Side-chain substitutions in a minibinder against a winged helix-turn-helix domain

The surface covered by the binder consisted of two helical stretches and nearby loops on a winged helix-turn-helix domain-containing protein from Burkholderiaceae. It combined a hydrophobic patch with polar and charged side chains. The binder, a 91-residue miniprotein, faced it with its second and third helices.

Target sequence: MTQTQVLLKHLRKAGSITQREALLDHGVQSLTRRITELRDAGFNIHSSMRAHPVTGQRYCRYILGTPEKL

Starting binder sequence: PPSMSFEEYKRAASQIRRDFRAGRISYKLLRRRIRRLNRRFGPGEHAEEAQLIALDIIANADQQRPAPEQQAALEAADEEEERRLRRAQNQ

Folding the sequences together gives this model.
């Protein structure tokens, strides 16, 4: 199973992922590259910029959306 | 153009994979062609199956990419071919 397929499995179960989760849970160092591959394959993935509630560190949470029906 | 069947989709996707493995197209063009194919196939029955096929092709092609110098040359050739095709369409 490729790293991108592992991340799709994670996204289908959890709905979202961050770079830290990709690295710590799956050993994936380049989440943005994997997200690009998922988008090219037709998966709807939204980028949501967040701030850590304690440290204020900004990060991106990638959220798997449903296909547009409308 | 009319919608395509899932069998037509699978055949087209397989051809893109073969073109990449043969060195006829770059990784960038492979991704572009897969995006176009999936857009043409569209939503509906088998849409998720098509997305999984597309992901398999893209992810495996990423692991099989040529060296960066060869990749740049293929990308330049792909861009020139695309410009040629656009000019032909504008006749």
């Amino acid at each position: 199973m490729t790293q991108t397929q592992v991340l799709l499995k994670h996204l289908r179960k959890a709905g979202s992922i961050t770079q830290r989760e990709a690295l710590l849970d799956h050993g994936v160092q380049s989440l943005t590259r994997r997200i690009t591959e998922l988008r090219d394959a037709g998966f709807n993935i939204h980028s949501s910029m967040r701030a850590h509630p304690v440290t204020g560190q900004r990060y991106c949470r990638y959220i798997l959306g449903t296909p547009e029906k409308l | 153009p009319p919608s395509m069947s899932f069998e037509e989709y699978k055949r087209a996707a397989s051809q893109i994979r073969r073109d990449f493995r043969a060195g006829r197209i770059s990784y960038k063009l492979l991704r572009r062609r897969i995006r176009r194919l999936n857009r043409r196939f569209g939503p509906g029955e088998h849409a998720e199956e098509a997305q999984l096929i597309a992901l398999d092709i893209i992810a495996n092609a990423d692991q099989q990419r040529p060296a960066p110098e060869q990749q740049a040359a293929l990308e330049a050739a792909d861009e020139e071919e695309e410009r040629r095709l656009r000019r032909a369409q504008n006749q």

All structures and all gains or losses in binding were computed, and none was checked by experiment. Each mutant was built from, and compared with, the best design up to that point, called the working design.

The first mutant, Q51R, changed a helix 3 glutamine that lay against target Gly42 and Phe43 and hydrogen-bonded to the Gly42 backbone. The substitution was predicted to be advantageous and entered the working design. Arg51 kept the packing but lost the hydrogen bond, so the contacts alone did not explain the gain. Its long, flexible stem may have suited this surface.

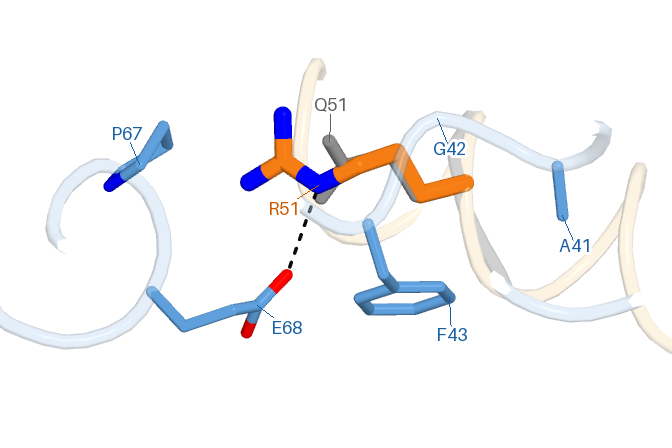
Q51R near target Gly42 and Phe43, with the old side chain in gray, the new one in orange and target residues in blue. In every panel, a dashed line is a polar contact in that particular model; some don't hold up in repeat predictions, and the text doesn't count them.

E48Q removed the charge from a helix 3 glutamate that formed a salt bridge with target Arg12. This mutant ranked lower and was set aside. Gln48 only grazed Arg12. Because glutamine is nearly the size of glutamate, the missing charge was the likely cause.

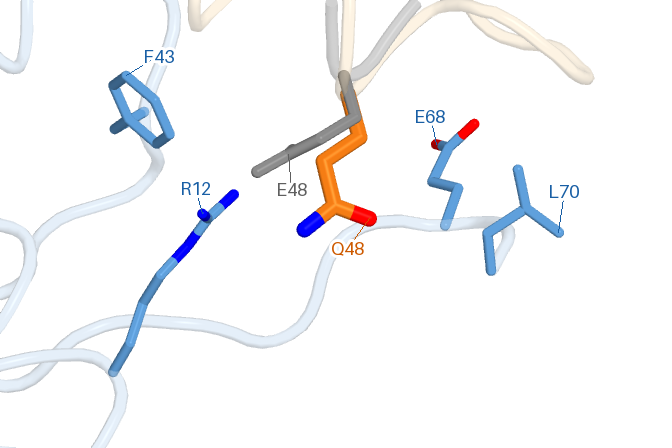
E48Q with target Arg12, Phe43, Glu68 and Leu70.

In helix 2, N38W replaced an asparagine that hydrogen-bonded to the backbone of target Ala41. The calculation strongly disfavored it and gave no reliable placement of the binder. A bulky indole probably could not stand in for a small amide so close to the target's main chain.

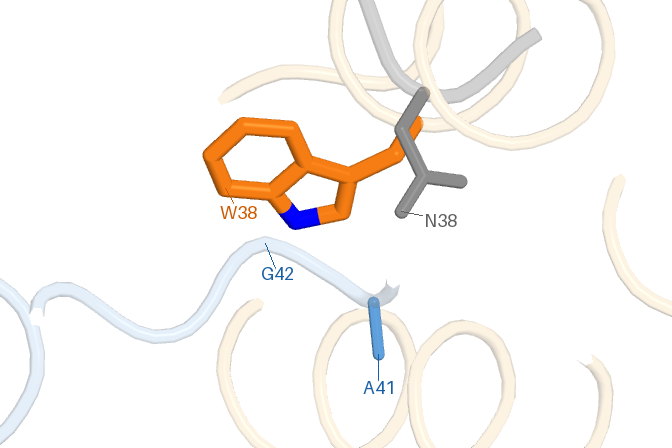
N38W, overlaid on the earlier design's pose, beside target Ala41 and Gly42.

L55F altered the helix 3 leucine nestled among target Thr4, Gln5, Leu8, Leu38, Ala41 and Phe43. Predicted affinity was far lower, and the binding arrangement became uncertain. Phenylalanine is also hydrophobic, which suggested a problem of shape: a rigid ring may not have fitted the space that leucine filled.

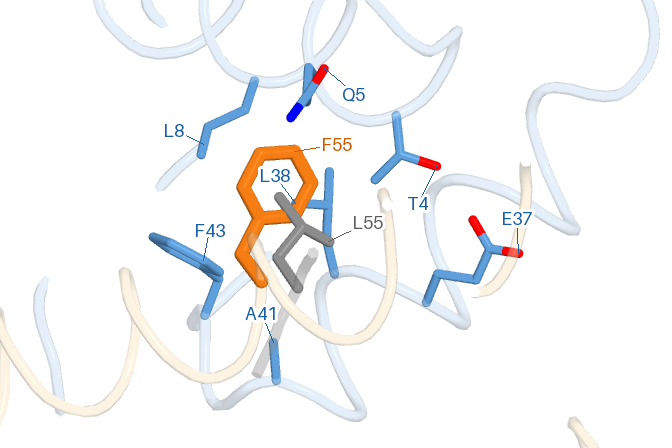
L55F among target Thr4, Gln5, Leu8, Leu38, Ala41 and Phe43.

R51W put tryptophan where the binder's arginine rested on target Gly42 and Phe43. The mutant was expected to be a much weaker binder. No dependable complex emerged. An aromatic partner for Phe43 was chemically plausible, but the site seemed to prefer a slender, flexible chain with a polar tip.

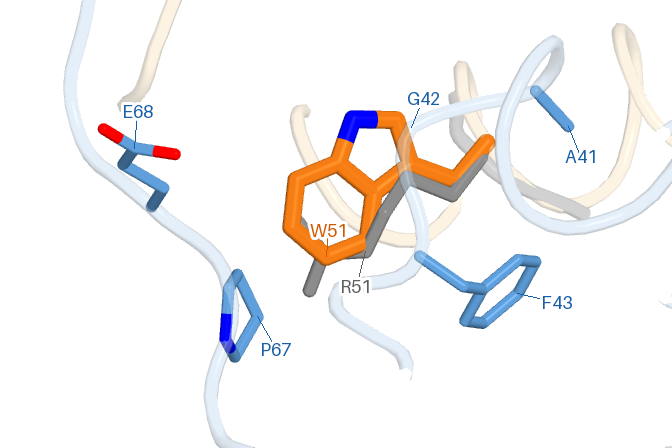
R51W near target Ala41, Gly42 and Phe43.

E48Q+D62Y changed two acidic residues in helix 3. Glu48 paired with target Arg12, while Asp62 formed salt bridges with target Arg33 and Arg34 and lay against the like-charged Glu37. The pair ranked far lower, with no trustworthy docking geometry. E48Q alone had cost less, so D62Y probably added to the damage, whether through its bulk or by leaving the target arginines without their acidic partner.

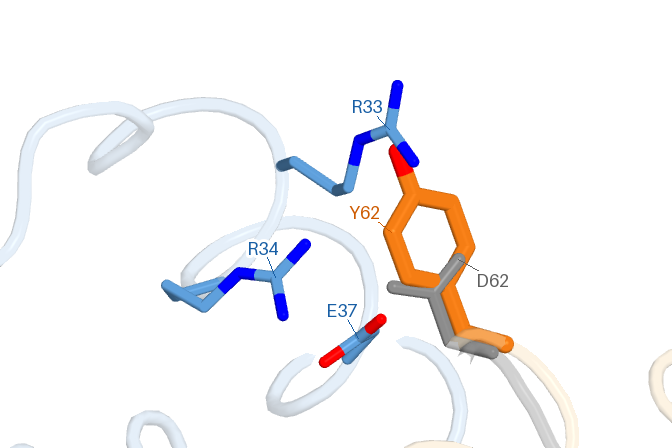
D62Y, overlaid on the earlier design's pose, with target Arg33, Arg34 and Glu37.

A54D+A59G replaced two helix 3 alanines, which touched target Ala41 and Thr2, respectively. The combination was predicted to be severely damaging, and the binder's position was left unresolved. Aspartate may have buried a charge against Ala41, and glycine may have removed packing and loosened the helix. Neither was tested alone.

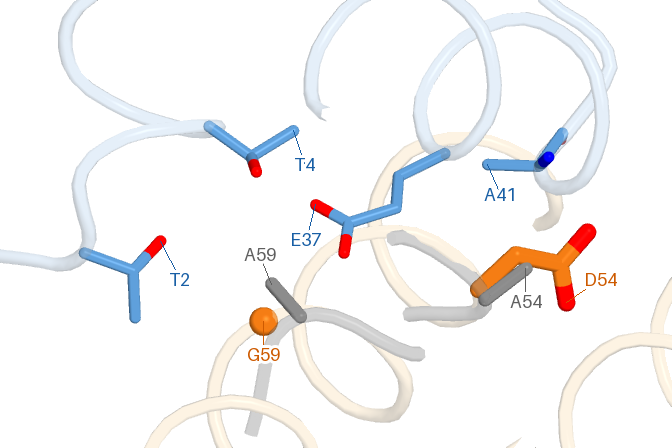
A54D+A59G with target Thr2, Thr4, Glu37 and Ala41.

R35K exchanged one basic residue for another in helix 2, where the arginine lay against target Asp40 and formed a salt bridge with it. The substitution was predicted to be tolerated, with essentially no change, and the working design retained arginine. Lys35 preserved both interactions, suggesting that a positive charge on a long chain was sufficient.

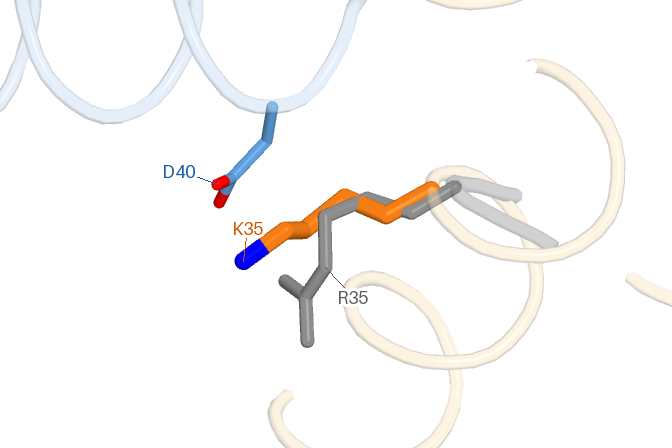
R35K beside target Asp40.

E48P placed proline at the binder position that paired with target Arg12. Predicted affinity was lower. Pro48 made no lasting contact with the target, and the hydrogen bond from binder Asp56 to target Gln5 also disappeared. As with E48Q, the lost salt bridge offered an explanation, and proline may additionally have disturbed helix 3.

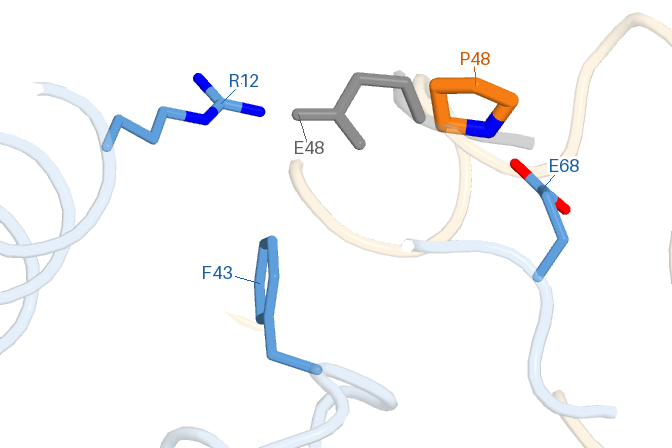
E48P with target Arg12, Phe43 and Glu68.

R51I substituted isoleucine for the binder arginine lying over target Gly42 and Phe43. The mutant ranked much lower and could not be placed with confidence. Isoleucine is short and branched near the backbone. Taken with tryptophan, it suggested that hydrophobicity could not replace the reach and polar end of arginine or glutamine.

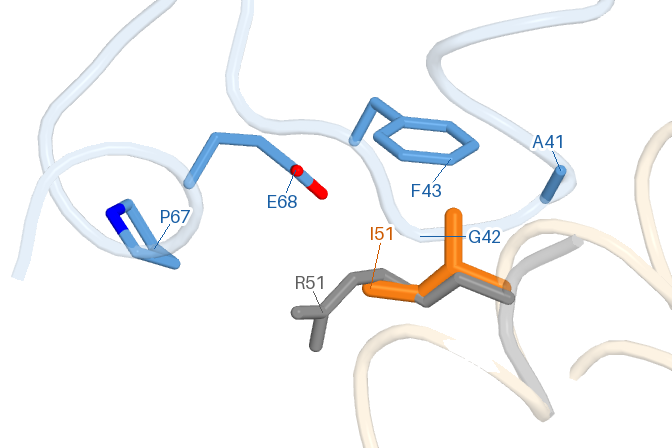
R51I, overlaid on the earlier design's pose, near target Gly42 and Phe43.

P43G changed a proline in the binder loop between helices 2 and 3, which had no persistent contact with the target. The calculation favored this mutant, and it became the working design. Gly43 merely brushed target Leu70, too little to account for the gain. A more flexible loop may have helped neighboring residues settle against that end of the target.

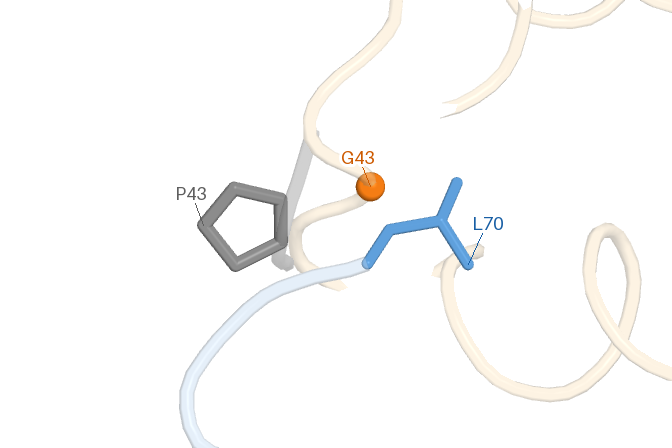
P43G near target Leu70.

F41I replaced a helix 2 phenylalanine that rested on target Leu70. This mutant was expected to be a weaker binder. Ile41 no longer held contact with the target, and binder Asn38 and Arg51 lost their own packing against Leu70. The ring had probably helped hold this terminal target residue where its other partners could reach it.

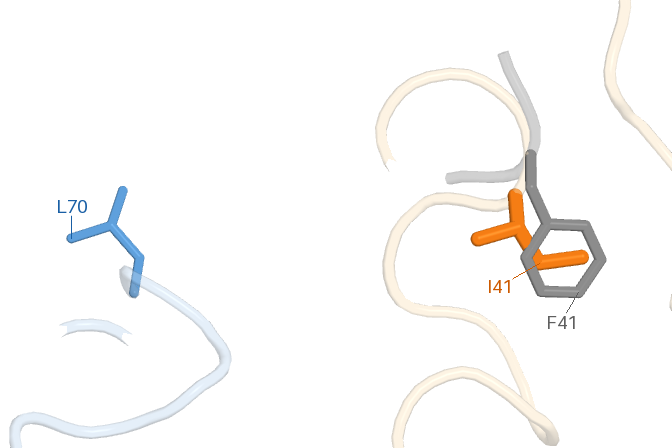
F41I beside target Leu70.

I58P changed the helix 3 isoleucine that lay across target Glu37, Asp40 and Ala41. The calculation heavily disfavored it, yielding no credible bound arrangement. Proline lacks the backbone NH needed for helical hydrogen bonding, so it probably distorted the main contact helix while also giving up isoleucine's packing.

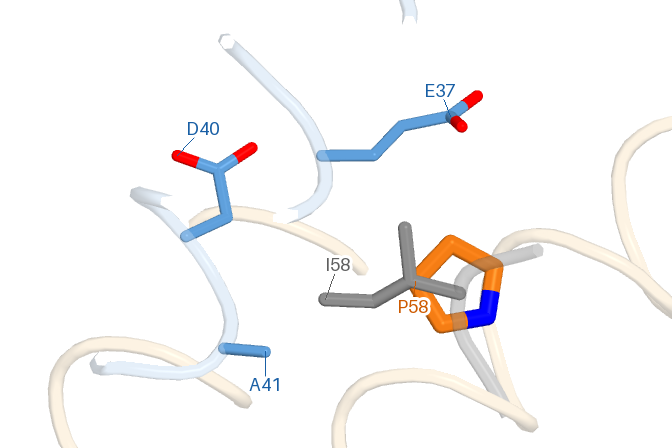
I58P with target Glu37, Asp40 and Ala41.

I34E introduced an acid in helix 2, where isoleucine made only glancing contact with target Asp40. Predicted affinity was much lower, and the complex was poorly defined. Repulsion from Asp40 was one possible reason, and loss of hydrophobic packing within the binder was another. Slight contact with the target did not make a position free to vary.

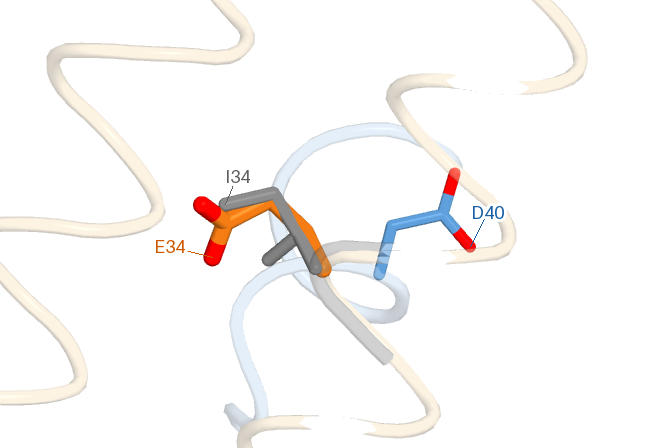
I34E near target Asp40.

A47R lengthened a helix 3 alanine that scarcely reached target Leu70. The mutant ranked far lower. Yet Arg47 hydrogen-bonded to the backbone of target Glu68 and Lys69 and packed against both, as well as Leu70. Meanwhile binder Phe41 lost its contact with Leu70. Arginine may have drawn the target's tail away from a better arrangement, although the contacts did not fully explain so large a drop.

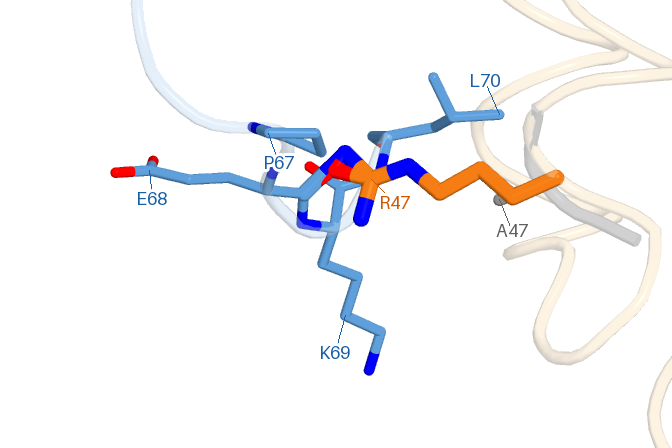
A47R with target Pro67, Glu68, Lys69 and Leu70.

A59S+A61G changed two helix 3 alanines: Ala59 touched target Thr2, while Ala61 had no consistent target contact. The pair was predicted to be advantageous and was carried into the working design. Ser59 kept the packing and added a hydrogen bond to Thr2, whereas Gly61 still made no regular contact. The new bond was a plausible source of the gain, but the two substitutions were not separated.

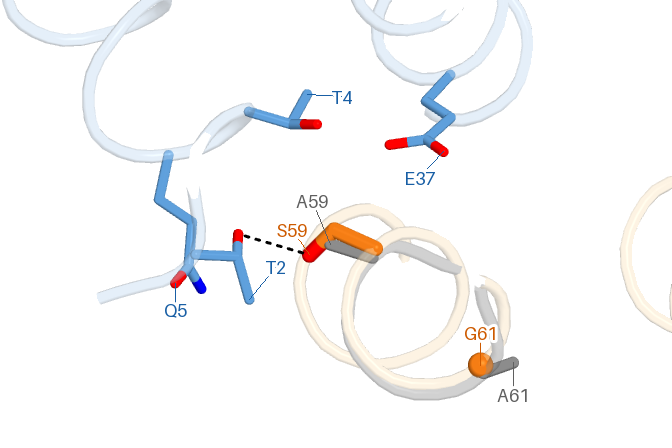
A59S+A61G with target Thr2, Thr4, Gln5 and Glu37.

N38Y+S59Y put tyrosines in both contact helices. Binder Asn38 had hydrogen-bonded to the target Ala41 backbone and touched Leu70, and Ser59 had packed against and hydrogen-bonded to target Thr2. The mutant was expected to be a far weaker binder, and its orientation on the target was unclear. Crowding at position 38 would agree with N38W, but either tyrosine could have been responsible.

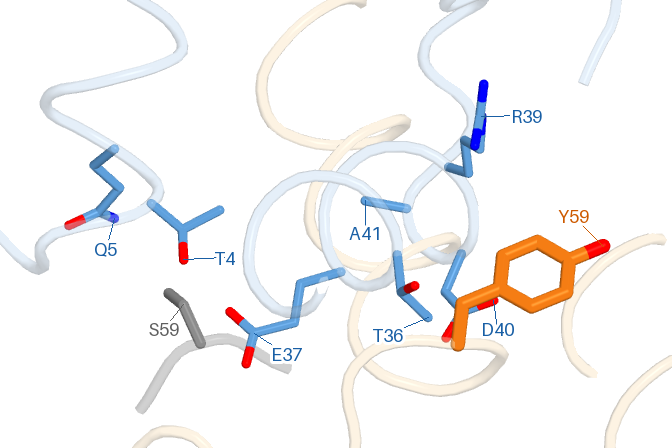
S59Y, overlaid on the earlier design's pose, with target Thr4, Gln5, Glu37 and Ala41.

The best design overall carried P43G+Q51R+A59S+A61G. It ranked far higher than the starting binder, and its interface was predicted with confidence.

Final binder sequence: PPSMSFEEYKRAASQIRRDFRAGRISYKLLRRRIRRLNRRFGGGEHAEEARLIALDIISNGDQQRPAPEQQAALEAADEEEERRLRRAQNQ

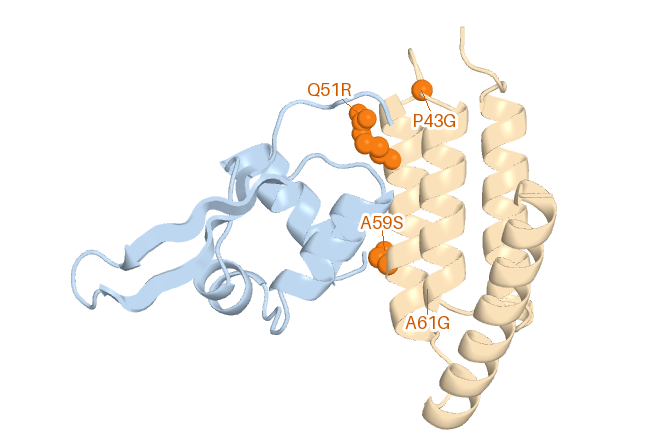
The final complex, with the target in pale blue, the binder in pale orange and side chains that differ from the start as orange spheres.

The predictions favored a closely fitted aliphatic center. Binder Leu55 sat in the patch formed by target Leu8, Leu38, Ala41 and Phe43, with Ala54 and Ile58 covering Ala41 alongside it. Around that center they favored complementary charges: acids at binder positions 48 and 62, facing target Arg12 and the Arg33 and Arg34 pair, and bases facing target Asp40. Arginine and lysine served about equally at position 35, while binder Arg31, which also paired with Asp40, was never varied.

At the edges, the calculations preferred a small amide at binder position 38 for the target Ala41 backbone, a long, flexible arginine at 51 over target Gly42 and Phe43, and phenylalanine at 41 against target Leu70. They also favored glycine at loop position 43 and, as a pair, glycine at 61 with serine at 59 beside target Thr2. They argued against large rings at binder positions 38, 51 and 55, isoleucine at 41 or 51, proline at 48 or 58, an acid at 34 and arginine at 47, even though that arginine made new hydrogen bonds.